The starting design is a 72-residue minibinder that lies against an L,D-TPase catalytic domain-containing protein from a marine sediment metagenome, pairing two of its strands with the target's backbone.

Target sequence: MYPVSTSKYGVGNEKNSMKTPLGTHFIAEKIGDGAKIGTIFELCENTGEIAEIYTDAKDIKEDVITTRILWLKGIVPGVNEGEGVDSYNRHIYIHGSPEEGLIGTPASNGCIRMKNKDIIELFDSISEGTLVGIHE

Starting binder: QIFIFLDLVFKKDGKLYAKFVTLSTSSEDGEYSITYDDFKITFKDGKIIVKNLKTGKEKTFKINSPEVDLSF

A model of the two together, with the target as the first chain:
């Protein structure tokens, strides 16, 4: 079992709600295979920069995506798939974070944050098409 | 508390296998169930309970179990 952080605004499926969506999804895309731990991604692209990793409870105020991206796509029409509620089009990811000291507490704006070592282990053990259930 | 479950069901040598991964916002366990094919998979109290709905047989595994055979 891996500790994660989800949205500090709670759960919700609506576009622009900044909330973590519920329901059944799958891994649509795996991004960052082979990247060094701490590699910074912007717009799903490897920037070549490496983040400083914070193990204390430090909030650096930037939403920095590191190491690996697992891009979620909802499969439940009107819940997490479709106009206004589409997790894929909302760019909901499972991803690494430089703010490892905050993992386990609500800290994101919708995405699911993992420790960088943990996302590598998860990424290497799953495939695109893996089902993902998100529940309270 | 939010639970995220990843289910890896695959075929190997003509047999069906599963690998279960759990993500959570806290250290406390919750309860969540899904149905895949003829199997009901329940995540409860740090355990994974798989019930074959055709045979009524049930097996229990630990969270983040290695590959497990579903031929029961």

On the binder's first strand, F3, F5 and D7 make backbone hydrogen bonds with target H135, G133 and L131. Between them, I4 rests on target I112 and I134, and L6 on target L122, I126, T130 and V132. The second strand follows the target's N-terminal segment and sets binder L23 into a hydrophobic patch. All structures and effects described here are predictions, untested by experiment. Each mutant is made from, and compared with, the best design so far, called the incumbent. Swaps always refer to the binder.

The first mutant combines Q1D, F3E and I63L. Q1 grazes target H135 and E136, F3 pairs with H135, and I63 has no stable contact. Its predicted binding is judged worse than the incumbent's, and no reliable pose emerges. Two new acids near target E136 may be repelled, though no single swap can be blamed.

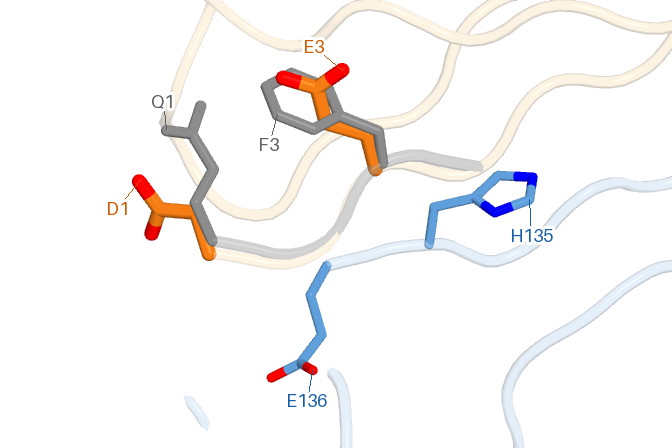
F3E and Q1D beside target H135 and E136, with old side chains gray, new ones orange and target residues blue. Only one of the repeated predictions is pictured each time, with dashes for its possible hydrogen bonds; the text follows the consensus of the predictions, so the two can differ.

F5I and L23A alter both strands: F5 leans on target H135, and L23 on target Y2, V4, M114 and L122. In the model, this mutant looks like a step backward. Its placement becomes uncertain, plausibly because alanine is too short to cover the hydrophobic patch.

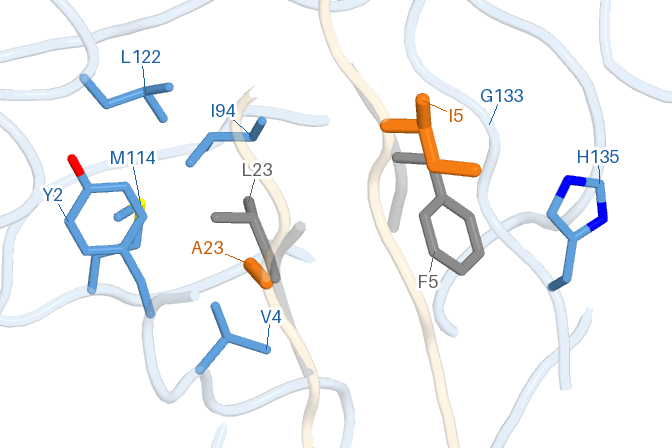
L23A and F5I with target Y2, V4, M114, L122 and H135.

F3N, L8M and N64M change the backbone partner of target H135, a leucine skimming target S125, I126 and T130, and a loop residue without steady contact. The mutant behaves as a compromised binder in prediction, with no dependable pose. Asparagine favors strands less than phenylalanine does and may loosen the pairing.

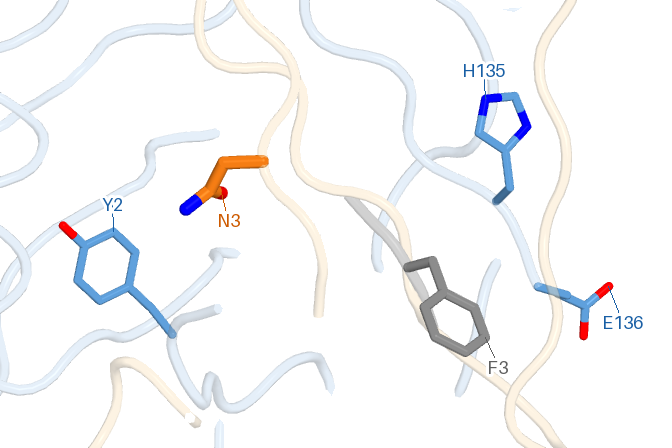
F3N laid onto the earlier design's pose, near target Y2, H135 and E136.

F5Q replaces the ring lying on target H135, while V9I and D38K change residues without lasting contacts. Where these swaps are made, predicted affinity climbs, and the mutant becomes the incumbent. Q5 keeps the backbone bond to target G133 but not the packing on H135, and binder L23 now also reaches target I94. The strands may seat better, but the credit cannot be divided.

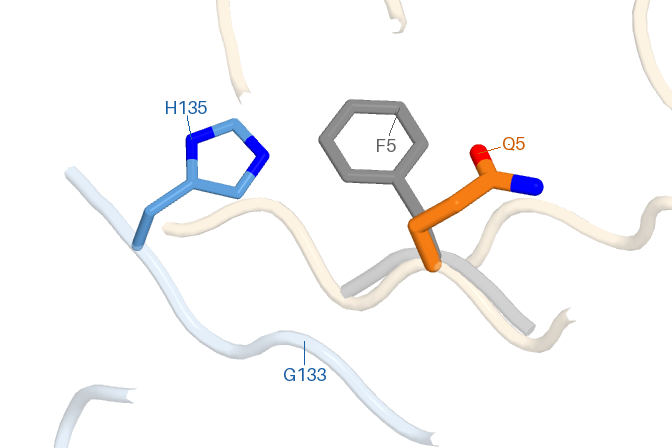
F5Q next to target G133 and H135.

D7F, L8H, E31A and Y36I are evaluated together. D7 and Y36 contact target L131, L8 brushes the stretch around target S127, and the E31 backbone bonds to target H135. The result is predicted to bind as tightly as the incumbent, which stays. F7 and I36 both lie against target L131, but the bond from position 31 and a contact between binder I63 and target M1 disappear, so gains and losses may cancel.

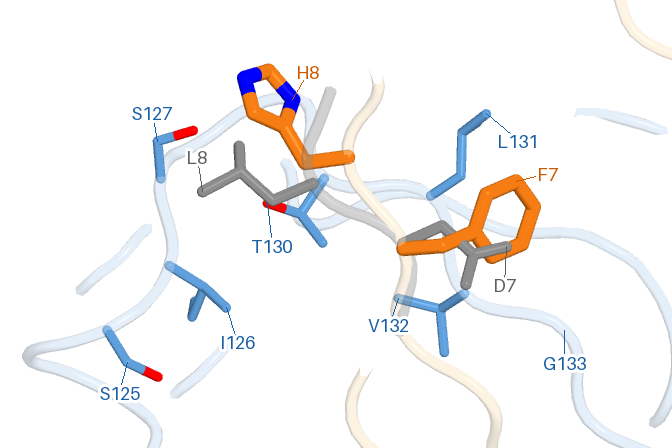
D7F and L8H along target S125 to S127 and T130 to G133.

I4V shortens the side chain on target I112 and I134, and E31K reverses the charge of a residue bonded to target H135. Predicted binding is judged equivalent, and neither swap is kept. Both sets of contacts survive, probably because valine is still branched and hydrophobic and position 31 bonds through its backbone.

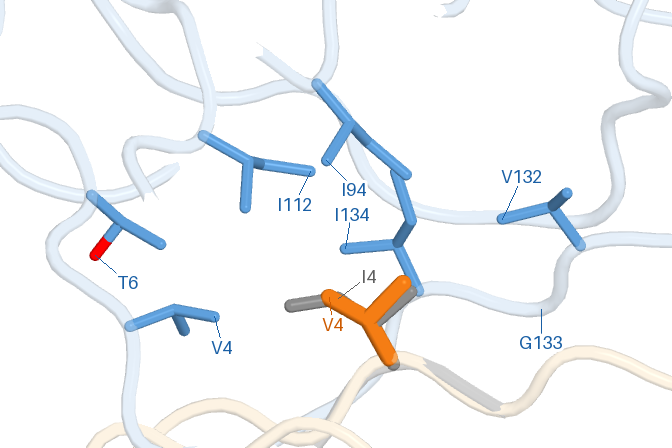
I4V among target I94, I112, V132 and I134.

I2R and N64L replace an isoleucine resting on target T6 and V11 and an asparagine just reaching target M1. This mutant looks like a large step backward in the model and cannot be placed with confidence. A long, charged arginine probably suits that small, partly nonpolar surface poorly, although N64L may contribute.

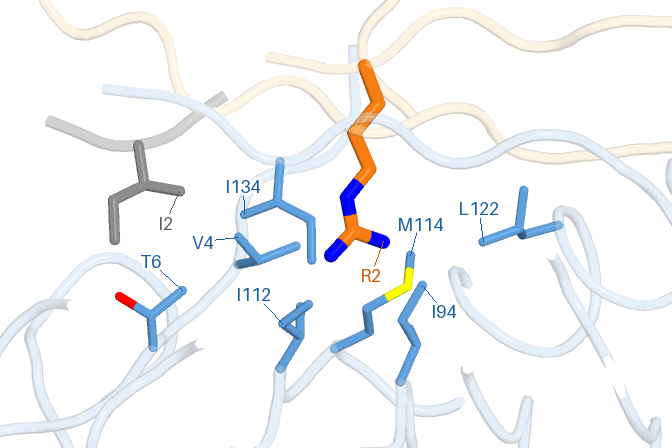
I2R laid onto the earlier design's pose, with target V4, T6, I112 and I134.

F3D and E31D alter two partners of target H135, L8Y a light contact near target T130, and Y36Q the ring on target L131. The mutant behaves as a severely compromised binder in prediction, again without a reliable pose. Every polar replacement of F3 has accompanied such a loss, which implicates that position without isolating it.

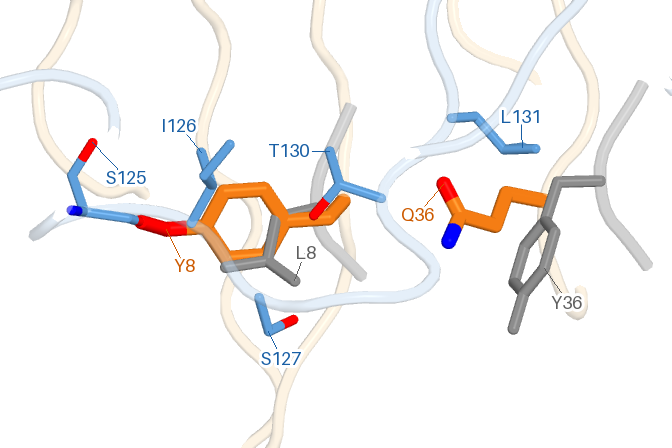
L8Y and Y36Q near target I126, S127, T130 and L131.

D7M and L8M change the backbone partner of target L131 and the leucine that skims target S125 to S127 and T130. With these swaps, modelled affinity rises, and both are carried forward. M7 retains the backbone bond and M8 settles against target I126, S127 and T130, although binder I63 leaves target M1. Flexible methionine may fit this edge better than leucine, which suggests that the earlier loss involving L8M came from its companions.

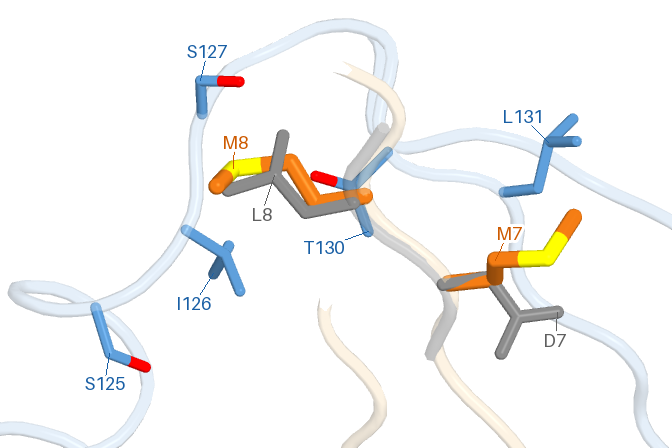
L8M and D7M with target I126, S127, T130 and L131.

Next come Q1E, at a residue grazing target H135 and E136, and I2V, at the contact with target T6 and V11. The resulting binder is expected to be about as tight as the incumbent and is set aside. V2 reaches only T6, and binder L6 loses target V132, apparently at little cost.

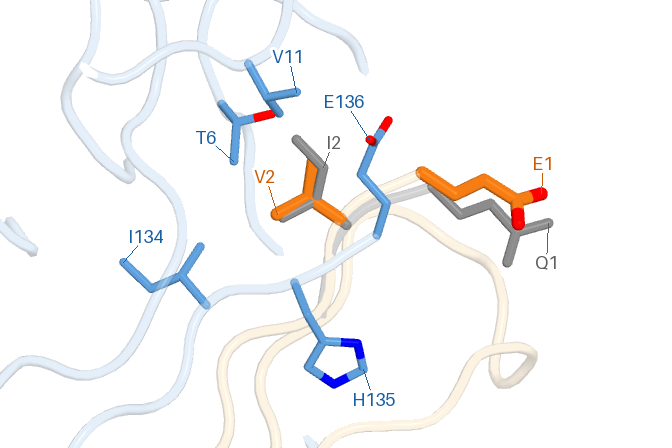
I2V and Q1E with target T6, V11, H135 and E136.

G30K and I63D put charges at loop positions that have no steady target contact in the incumbent. Predicted binding is judged better, and this mutant takes over. K30 lightly touches target E136, D63 makes no stable contact, and binder Y32 loses its contact with target G133. Attraction between lysine and glutamate may help, but the evidence is thin.

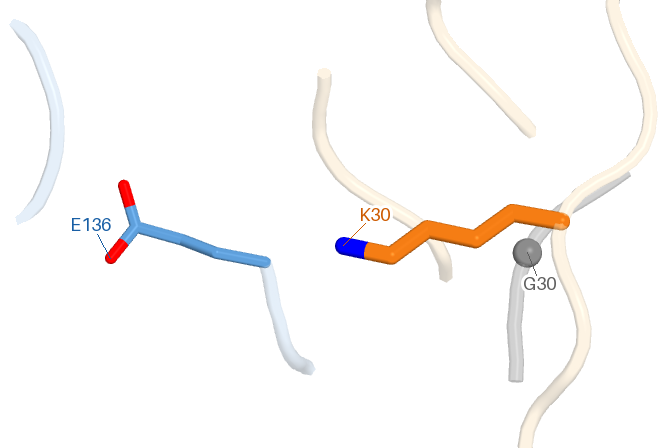
G30K beside target E136.

I4Y and L23Y enlarge two central residues, with I4 sitting on target I112 and I134, and L23 on target Y2, V4, I94, M114 and L122. The computed result looks like a major setback, and no trustworthy pose remains. Bulky, polar-tipped tyrosine likely overcrowds one or both hydrophobic sites.

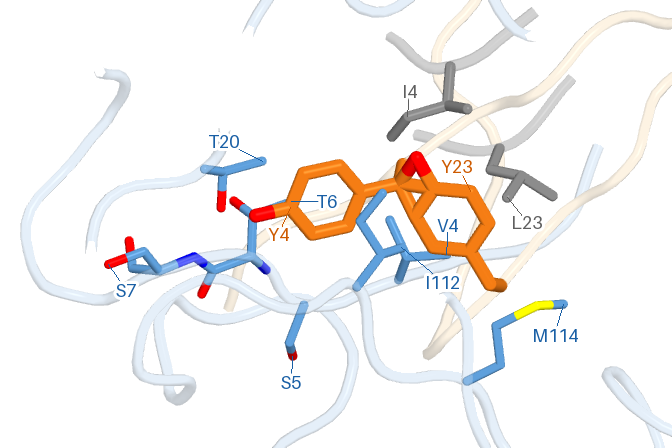
L23Y and I4Y laid onto the earlier design's pose, among target V4, T6, I112 and M114.

M8T shortens the residue on target I126, S127 and T130, while S24K changes one that touches target M1 and pairs with target Y2 and V4. The mutant behaves as a weaker binder in the model. K24 preserves those contacts and binder K30 closes on target E136, but T8 trades its packing for a hydrogen bond to T130. That exchange seems the likelier cost.

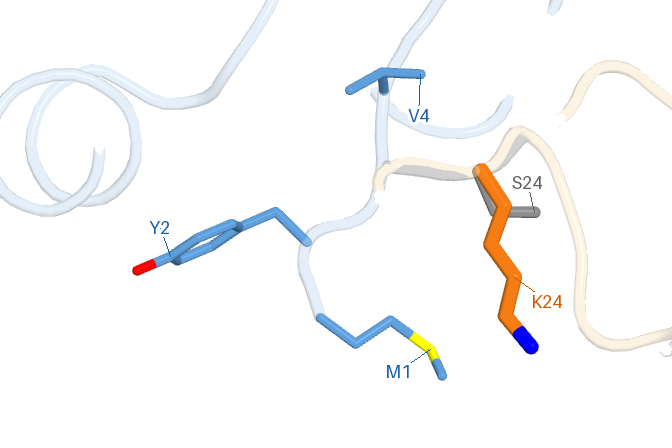
S24K alongside target M1, Y2 and V4.

K19N alters a residue only marginally in contact with target S125. Where this swap is made, predicted affinity is preserved, and the incumbent stands. N19 makes the same faint contact, so the charge appears unimportant in this design.

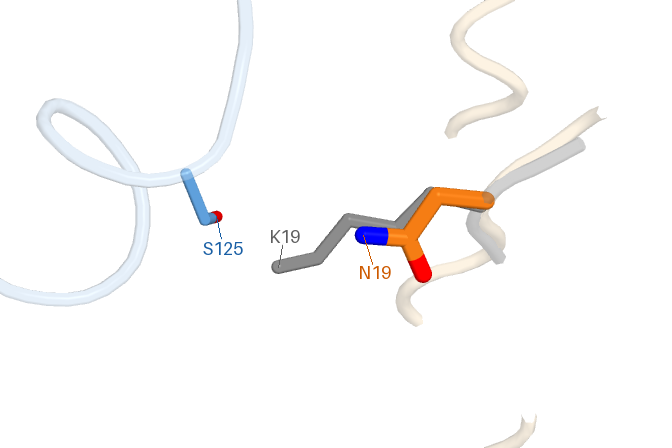
K19N near target S125.

P66D replaces a loop proline that has no persistent contact with the target. The resulting binder is predicted to be tighter and becomes the incumbent. D66 has no stable partner on the target either, so the contacts do not explain the gain.

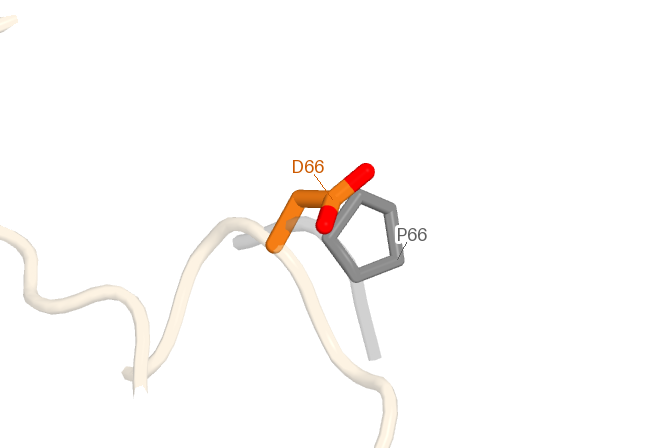
P66D, with no target residue close enough to draw.

M7I changes a residue that now both pairs with and lies on target L131, and Y32L one currently without steady contact. Predicted binding is judged far worse. I7 keeps the backbone bond but loses the packing. New contacts form, including binder L32 with target H135 and binder K19 with target S125, yet do not compensate. Losing methionine's reach may matter, but the size of the drop is not explained.

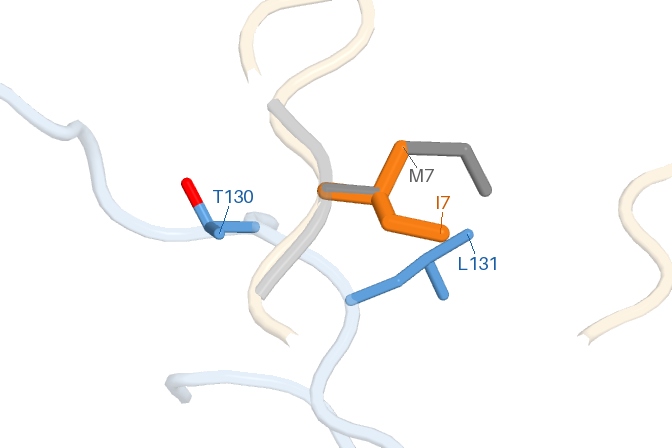
M7I beside target T130 and L131.

T35D, Y36I, S65L and S71N come together, and of the old residues only Y36 steadily touches the target, at L131. This mutant looks like an improvement in the model, and all four swaps are kept. I36 holds that contact, while L65 newly nestles against target Y2, L122 and S125. Binder Q5 and K19 gain hydrogen bonds to target H135 and S125, as binder V21 and S24 give up target L122 and M1. Leucine plausibly extends the hydrophobic interface, though it is not tested alone.

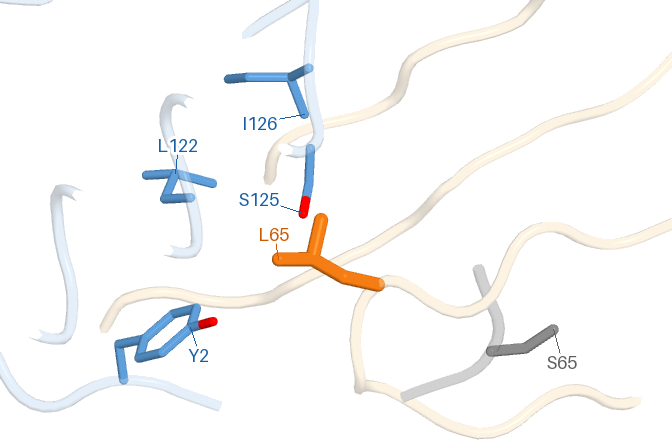
S65L, with the old binder laid onto the new pose, near target Y2, L122 and S125.

Q5F, I9V and L65S restore three starting residues. Q5 bonds to target G133 and H135, I9 has no steady contact, and L65 covers target Y2, L122 and S125. The mutant behaves as a poorer binder in prediction and is not kept. F5 lies on target G133 and H135 without glutamine's bond to H135, S65 loses the loop's contacts, and binder F3 and K19 also lose interactions. This fits a contribution from Q5, L65 or both.

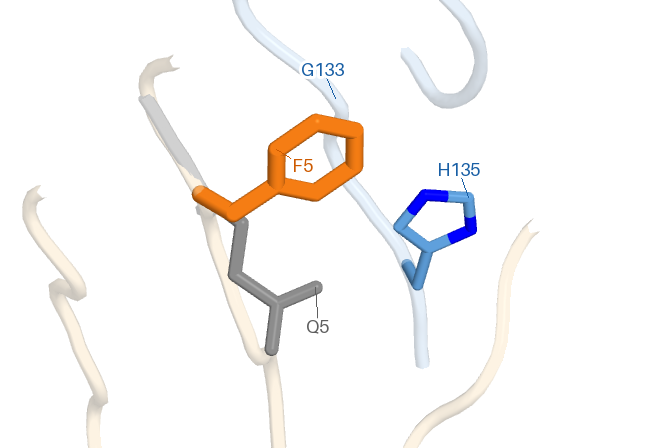
Q5F next to target G133 and H135.

The best design overall carries F5Q, D7M, L8M, V9I, G30K, T35D, Y36I, D38K, I63D, S65L, P66D and S71N. It is predicted to bind far better than the start, with a confidently modelled interface.

Final binder: QIFIQLMMIFKKDGKLYAKFVTLSTSSEDKEYSIDIDKFKITFKDGKIIVKNLKTGKEKTFKDNLDEVDLNF

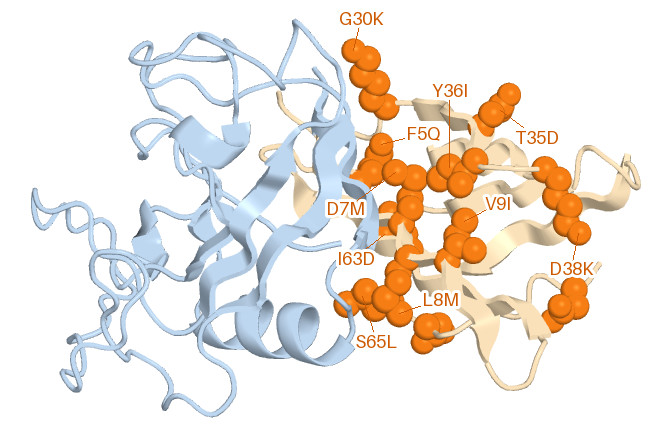
The final complex, with the target pale blue, the binder pale orange and side chains that differ from the start as orange spheres.

The predictions favor a binder that pairs backbones along two edges: positions 3, 5 and 7 with target H135, G133 and L131, and positions 22 and 24 with target Y2 and V4. Medium-sized aliphatic side chains carry the central packing, with isoleucine or valine at binder positions 2 and 4 and leucine at 6 and 23. Around them, the favored designs keep phenylalanine at 3, and have glutamine at 5 for target H135, methionines at 7 and 8, lysine at 30 near target E136, and leucine at 65 over target Y2 and L122. Aspartate at 66 helps for reasons the contacts do not reveal.

The predictions disfavor polar or acidic residues at binder position 3, arginine at 2, tyrosines at 4 and 23, alanine at 23, threonine at 8, and M7I together with Y32L. These cautions all come from combined swaps, so the share of each remains an inference.